The starting design was a 92-residue minibinder modelled against an adhesin from Pseudomonas.

Target sequence: MKSRLLALPLALLMTGSAWADQRIDHTLTVTATIPTDKFFVEPLGGNWMNDPQNMSFKPVDGTLEPIRKQLSVKSSSGAIKAKLLNSPAMTSGANTIALNVKIGSQVLSTKSEIVTTAADAAAGSVVDFLVTAGAKPTTGYVPGNYQGLVNLVFETPDPK

Starting binder sequence: SKELERLYKKLDKEVEKYVNGSEKEKKIYRKKMIKLLKKIEKFPVVKPVAETIIDVLEGKINVAPPNAQNLSKSQKVRHLVRIMRNIIRQAQ

Co-folded model of the target and the binder:
Amino acid sequence: MKSRLLALPLALLMTGSAWADQRIDHTLTVTATIPTDKFFVEPLGGNWMNDPQNMSFKPVDGTLEPIRKQLSVKSSSGAIKAKLLNSPAMTSGANTIALNVKIGSQVLSTKSEIVTTAADAAAGSVVDFLVTAGAKPTTGYVPGNYQGLVNLVFETPDPK
Amino acid sequence: SKELERLYKKLDKEVEKYVNGSEKEKKIYRKKMIKLLKKIEKFPVVKPVAETIIDVLEGKINVAPPNAQNLSKSQKVRHLVRIMRNIIRQAQ
């Protein structure tokens, strides 16, 4: 039950070019993303939203490690809300593990919920992003290679 | 369902016209998309994303899908329509 994941759930758009036979470049590529100044949600600590995230299995207790990340958020138009666009889960064949998503202290659902107050959004804020696996069944998670997507969106009022 | 897929295919064609249209043409395709989305939102599996798209098209909210913050409004709408496609495929 190793955690050798060929996970491409997010990269089903591809295309993680796993460089199985890759050329090694001696060039350092430097990039920056400078967001617009009105409303943004950006990953902190790298572009982790562009890569699959692995929930490592812990044999000692049969659980999955959560995904813990941070987002930099700002809105000059009001509070920032978030919602899930469907119920997130990862699957292996017929087996499903539900996922829970939390931003700061707010558990997300398919209803929009405030994740940053208007004052904090105007100033710009860093919020925690947490994905956890749904409760382990009494008999443990069924072994397999699980993949899934978290489809979410951040919302703010449109400027008048 | 087959009806949802039929409606989605029509929406997908209209969103491409919307993105590529002039400002006058965008008004036409916006109305067509809202009409389709009102039918699509009756399917629970896509209701949350359909409601979000309608709210963006009606100017009630601005959105930031992850990794999509520097997009125009029409590009944000197309991005959400593509998420709807993935939700439909996952439900099959």

The binder laid a short strand alongside the target's, with its Lys60, Asn62 and Ala64 forming backbone hydrogen bonds to target Asp158, Thr156 and Phe154. The following loop reached target Met49 and Asn50, while the third and fourth helices gathered around target Leu85. All structures and binding effects here were computed, and would need experiments to confirm them. Swaps always refer to binder residues.

## Positions 59 and 87

Versus the running best, the mutant with p.Gly59Ser and p.Ile87Glu was predicted to bind worse. Position 59 stayed at the fringe. In the fourth helix, Ile87 had rested against target Leu85 and Asn86; glutamate left the leucine and hydrogen-bonded to target Asn86 and Asn151. Those bonds may not have repaid the cost of drawing a charge out of water.

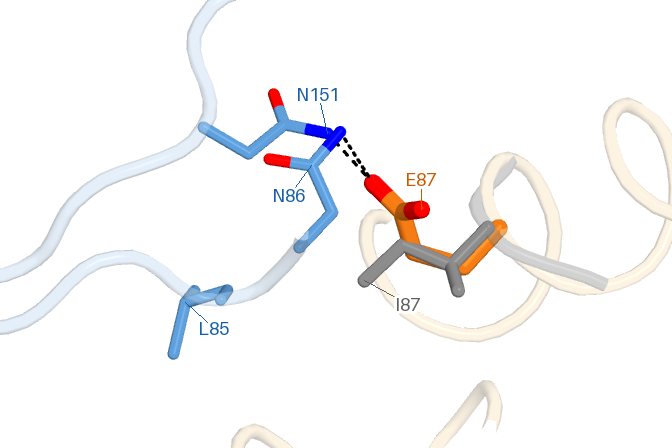
The p.Ile87Glu swap beside target Leu85, Asn86 and Asn151, with the old side chain gray, the new one orange and target residues blue. The close-ups each come from a single predicted structure, whose polar contacts are dashed; a bond that most other predictions lack is treated as absent in the text.

## Positions 62 and 86

Owing to p.Asn62Asp and p.Asn86Gln, the modelled complex strengthened. On the strand, Asp62 preserved the contact with target Phe39 and the backbone pairing with target Thr156. The longer Gln86 grazed target Leu149 and Asn151, where asparagine had made no steady contact. That extra reach may have helped, and both swaps were carried forward.

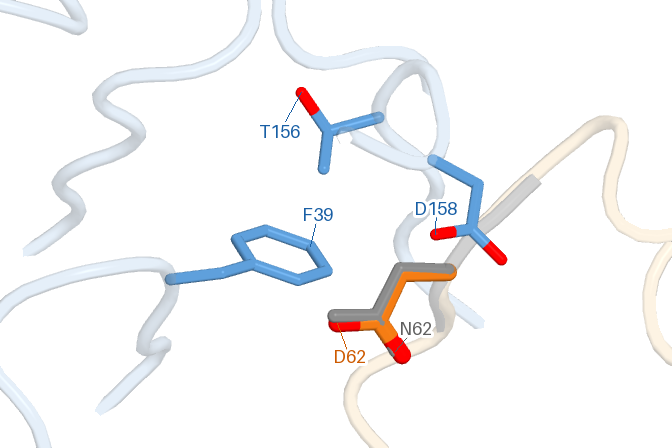
The p.Asn62Asp swap near target Phe39, Thr156 and Asp158.

## Positions 52 and 63

Consider p.Thr52Tyr with p.Val63Glu. Relative to the running best, predicted affinity was sharply lowered. Binder Thr52 had hydrogen-bonded to target Lys83, and binder Val63 had leaned on target Val153. The mutant could not be placed reliably, so crowding by tyrosine and a charge against a nonpolar surface both remained possible causes.

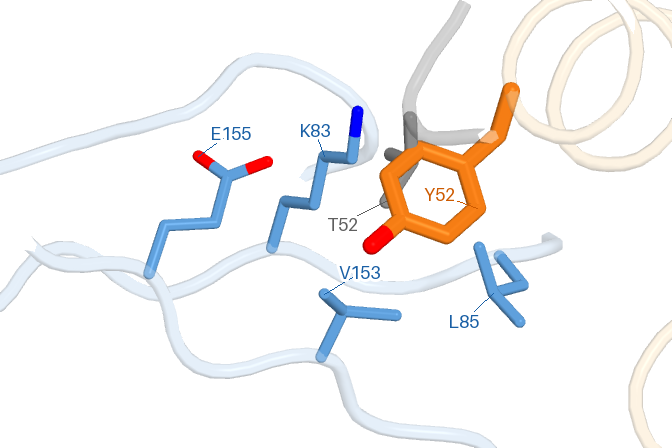
The p.Thr52Tyr swap near target Lys83, Leu85, Val153 and Glu155.

## Positions 67 and 87

The mutant with p.Asn67Leu and p.Ile87Thr was expected to bind the target worse. Loop residue Asn67 had touched target Met49 and hydrogen-bonded to its backbone; leucine only brushed target Asn50. Binder Thr87 left target Leu85 and hydrogen-bonded to target Asn86. Either the lost loop bond or added polarity at 87 could have been responsible.

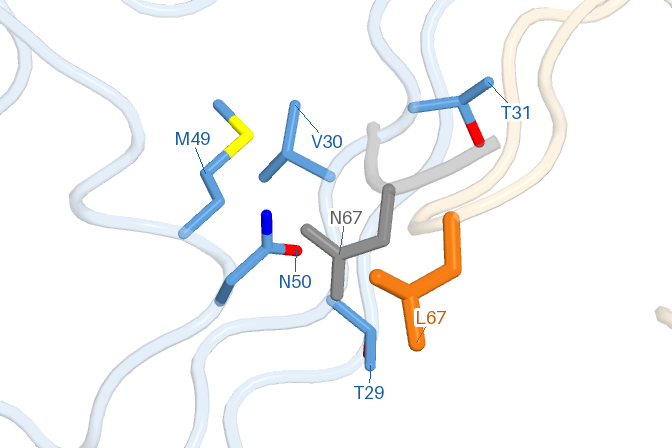
The p.Asn67Leu swap with target Met49, Asn50 and Thr29 to Thr31.

## Positions 15 and 65

For p.Val15Ala with p.Pro65Phe, the computed binding outlook was likely positive. Position 15, in the first helix, had no lasting target contact either way. Pro65 had none in the running best, but Phe65 settled against target Val153, and binder Pro66 gained contact with target Val41. Added nonpolar coverage was the likelier explanation, and both swaps were kept.

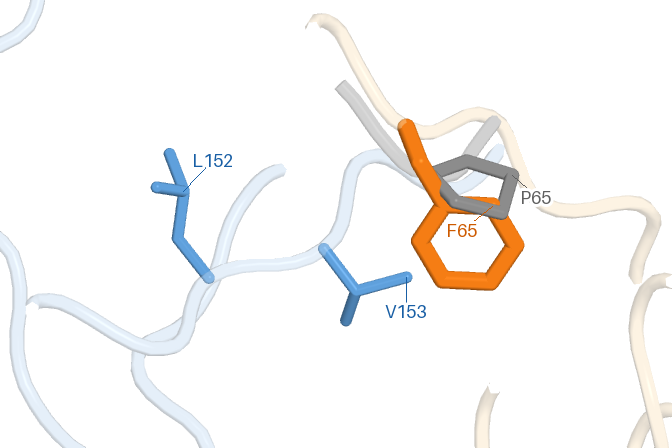
The p.Pro65Phe swap beside target Leu152 and Val153.

## Positions 61 and 67

Modeling suggested that, upon p.Ile61Asn and p.Asn67Glu, the binder gained affinity. Asn61 merely skimmed target Glu155, against which isoleucine had packed. Binder Glu67 stayed against target Met49 and added a hydrogen bond from its own backbone to target Asn50. Binder Thr52 also reached target Val153, possibly helping to offset binder Asp55's approach to the like-charged target Glu155. This mutant became the running best.

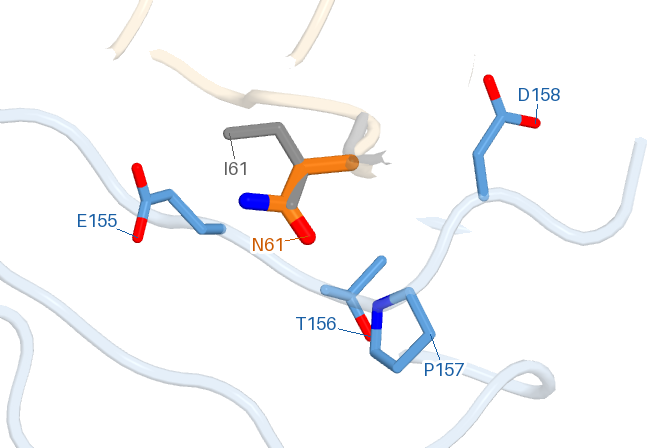
The p.Ile61Asn swap along target Glu155, Thr156, Pro157 and Asp158.

## Positions 70 and 83

Versus the running best, p.Asn70Lys with p.Ile83Met was predicted to bind about equally well. Lysine gave up the loop's hydrogen bonds to the backbone of target Ile34 and Thr36, while methionine covered target Leu85 and Asn151 as isoleucine had. New fourth-helix contacts with target Asn151 may have compensated. Neither swap was retained.

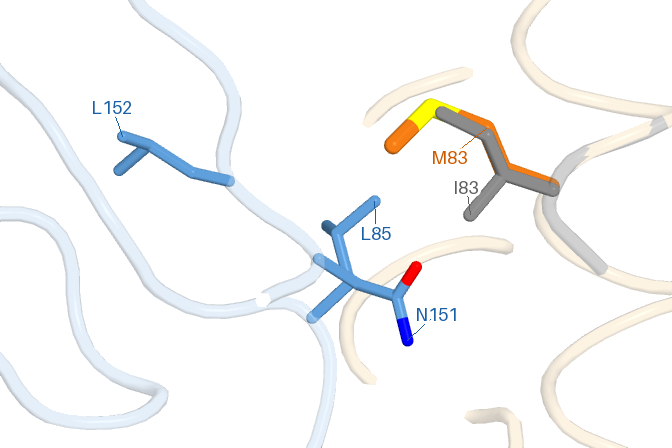
The p.Ile83Met swap near target Leu85, Asn151 and Leu152.

## Positions 59 and 69

With p.Gly59Gln and p.Gln69Lys, the modelled complex held much as before. Position 59 remained peripheral. Binder Gln69 had touched target Thr33 and Glu42 and hydrogen-bonded to the backbone of target Val41. Lysine kept only Glu42, whose opposite charge perhaps balanced the loss. The running best stood.

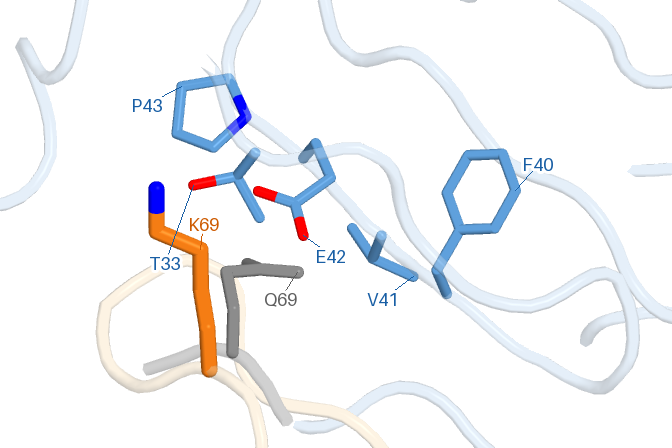
The p.Gln69Lys swap facing target Thr33, Val41 and Glu42.

## Positions 48 and 69

Consider p.Pro48Asp with p.Gln69Leu. Predicted affinity was lowered relative to the running best. In the third helix, aspartate kept proline's contact with target Thr110 but lost target Leu85 and the backbone hydrogen bond to target Lys83. Binder Leu69 still touched target Thr33 and Glu42, but offered neither a hydrogen-bonding side chain nor a complementary charge. Either swap could have contributed.

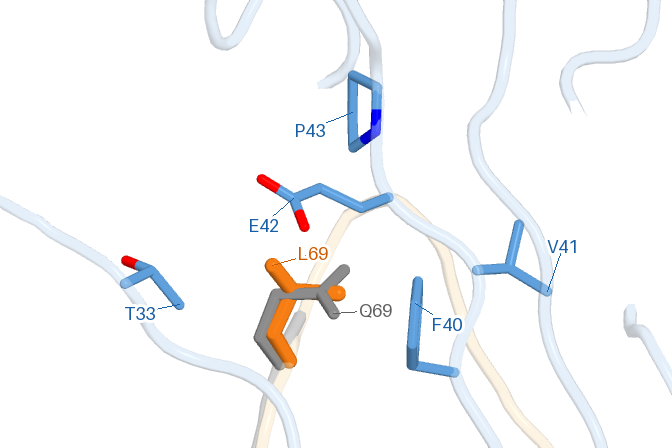
The p.Gln69Leu swap facing target Thr33, Val41 and Glu42.

## Positions 86 and 87

The mutant with p.Gln86His and p.Ile87Val was expected to bind about as well, and was not adopted. Histidine maintained glutamine's contact with target Leu149. Valine held target Asn86 but lost target Leu85, as glutamate and threonine had. If position 87 caused those earlier declines, polarity therefore seemed a better explanation than the missing contact.

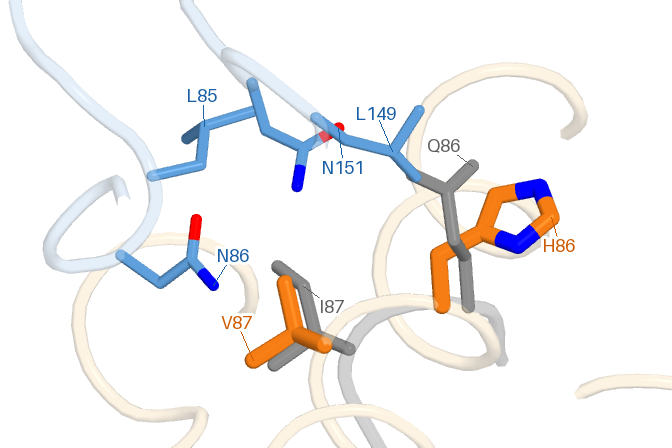
The p.Gln86His and p.Ile87Val swaps near target Leu85, Asn86, Leu149 and Asn151.

## Positions 61 and 85

For p.Asn61Ile with p.Arg85Lys, the computed outlook was likely neutral, and the running best stood. Isoleucine again packed against target Glu155, while binder position 85 made no steady contact with either side chain. Since restoring Ile61 appeared harmless, Glu67 probably accounted for the earlier gain.

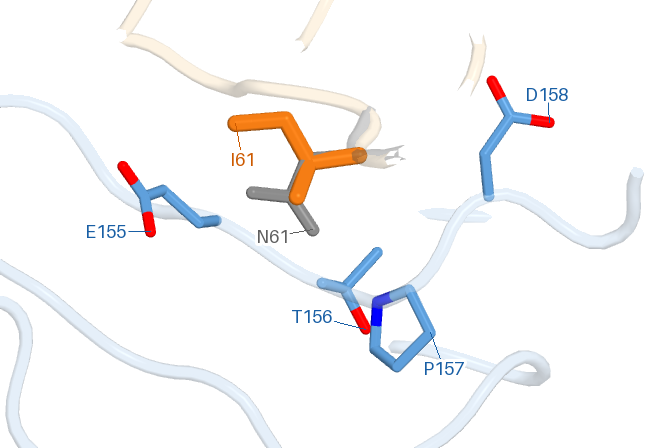
The p.Asn61Ile swap along target Glu155 to Asp158.

## Positions 67 and 80

Modeling suggested that, upon p.Glu67Leu and p.Leu80His, the binder lost affinity. Leucine touched target Met49 and Asn50 without the backbone hydrogen bond, and binder Ala64, Phe65 and Pro66 each shed contact. His80, like the leucine it replaced, only grazed target Leu85 and Val153. Leu67 had now appeared in two declines, though never alone.

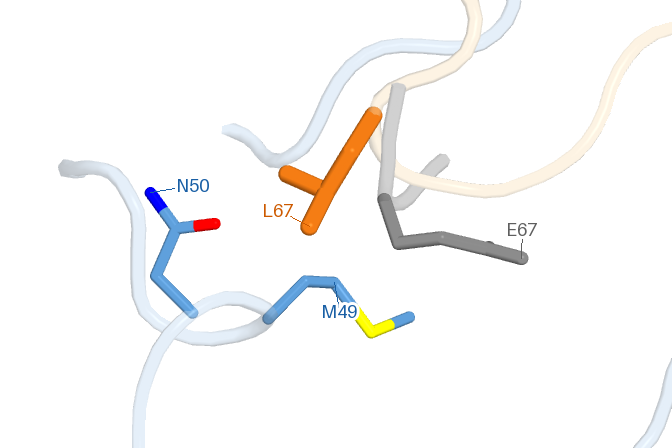
The p.Glu67Leu swap beside target Met49 and Asn50.

## Positions 49 and 65

Versus the running best, p.Val49Trp with p.Phe65Leu was predicted to bind far worse. Tryptophan extended valine's contact with target Leu85 to target Val153, but neighboring binder residues Pro48 and Thr52 lost their respective contacts there, suggesting crowding. Binder Leu65 scarcely reached target Val153, which phenylalanine had covered.

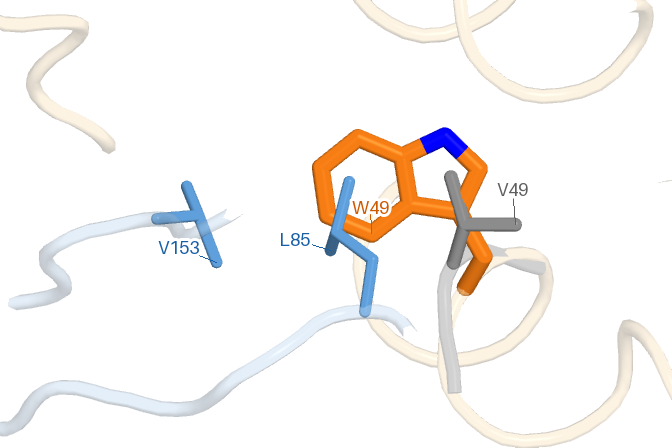
The p.Val49Trp swap near target Leu85 and Val153.

## Positions 61 and 62

With p.Asn61Ile and p.Asp62Asn, the modelled complex stayed about as strong, and the running best stood. Isoleucine regained target Glu155, and asparagine kept target Phe39 and the pairing with target Thr156. Restoring both starting residues pointed to Gln86 and Glu67 as the more useful halves of their original pairs.

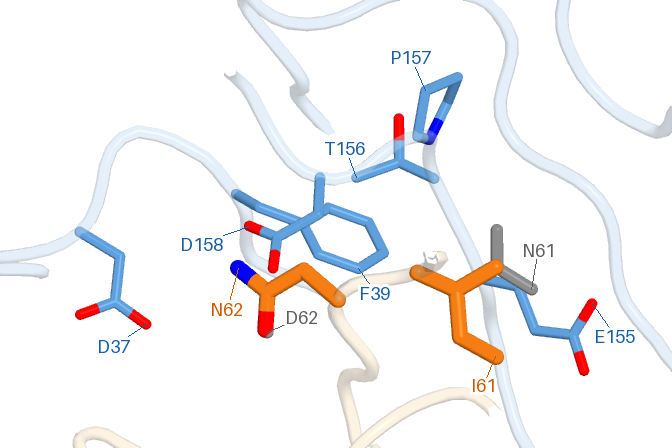
The p.Asn61Ile and p.Asp62Asn swaps near target Phe39 and Glu155 to Asp158.

## Positions 49 and 66

Consider p.Val49Arg with p.Pro66Leu. Predicted affinity fell far below the running best's, and no dependable bound arrangement emerged. Binder Val49 had sat against target Leu85, and binder Pro66 among target Val41, Pro43, Met49 and Phe154. A bulky charge beside the leucine, or loss of proline's compact, rigid ring, could each have disrupted the fit.

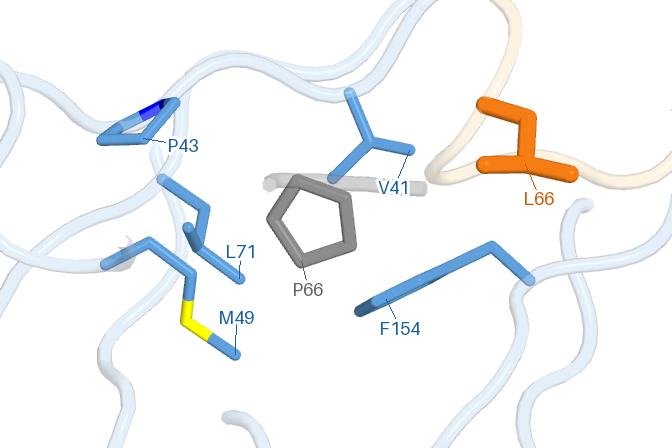
The p.Pro66Leu swap laid onto the earlier design's pose, among target Val41, Pro43, Met49, Leu71 and Phe154.

## The overall best design

The best design carried p.Val15Ala, p.Ile61Asn, p.Asn62Asp, p.Pro65Phe, p.Asn67Glu and p.Asn86Gln. It was predicted to bind far better than the start, with a confidently modelled interface.

Final binder sequence: SKELERLYKKLDKEAEKYVNGSEKEKKIYRKKMIKLLKKIEKFPVVKPVAETIIDVLEGKNDVAFPEAQNLSKSQKVRHLVRIMRQIIRQAQ

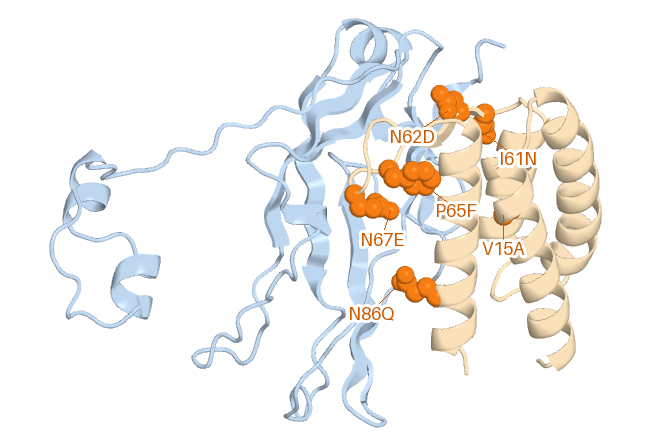
The final complex, with the target pale blue, the binder pale orange and side chains that differ from the start as orange spheres.

The predictions favored a binder that paired its backbone at positions 60, 62 and 64 with the target's strand and covered the nonpolar surface beside it. Binder Pro48, Val49 and Ile83 suited target Leu85, Val63 and aromatic Phe65 suited target Val153, and Pro66 fitted the hollow by target Met49. At the edges, they favored glutamate at binder position 67, glutamine or histidine at 86, and isoleucine or valine at 87, with latitude at 61 and 62.

Because swaps came in pairs, the cautions were inferences: avoid bulk at binder positions 49 and 52, negative charge at 48 and 63, leucine at 65, 66, 67 and 69, and polar side chains at 87.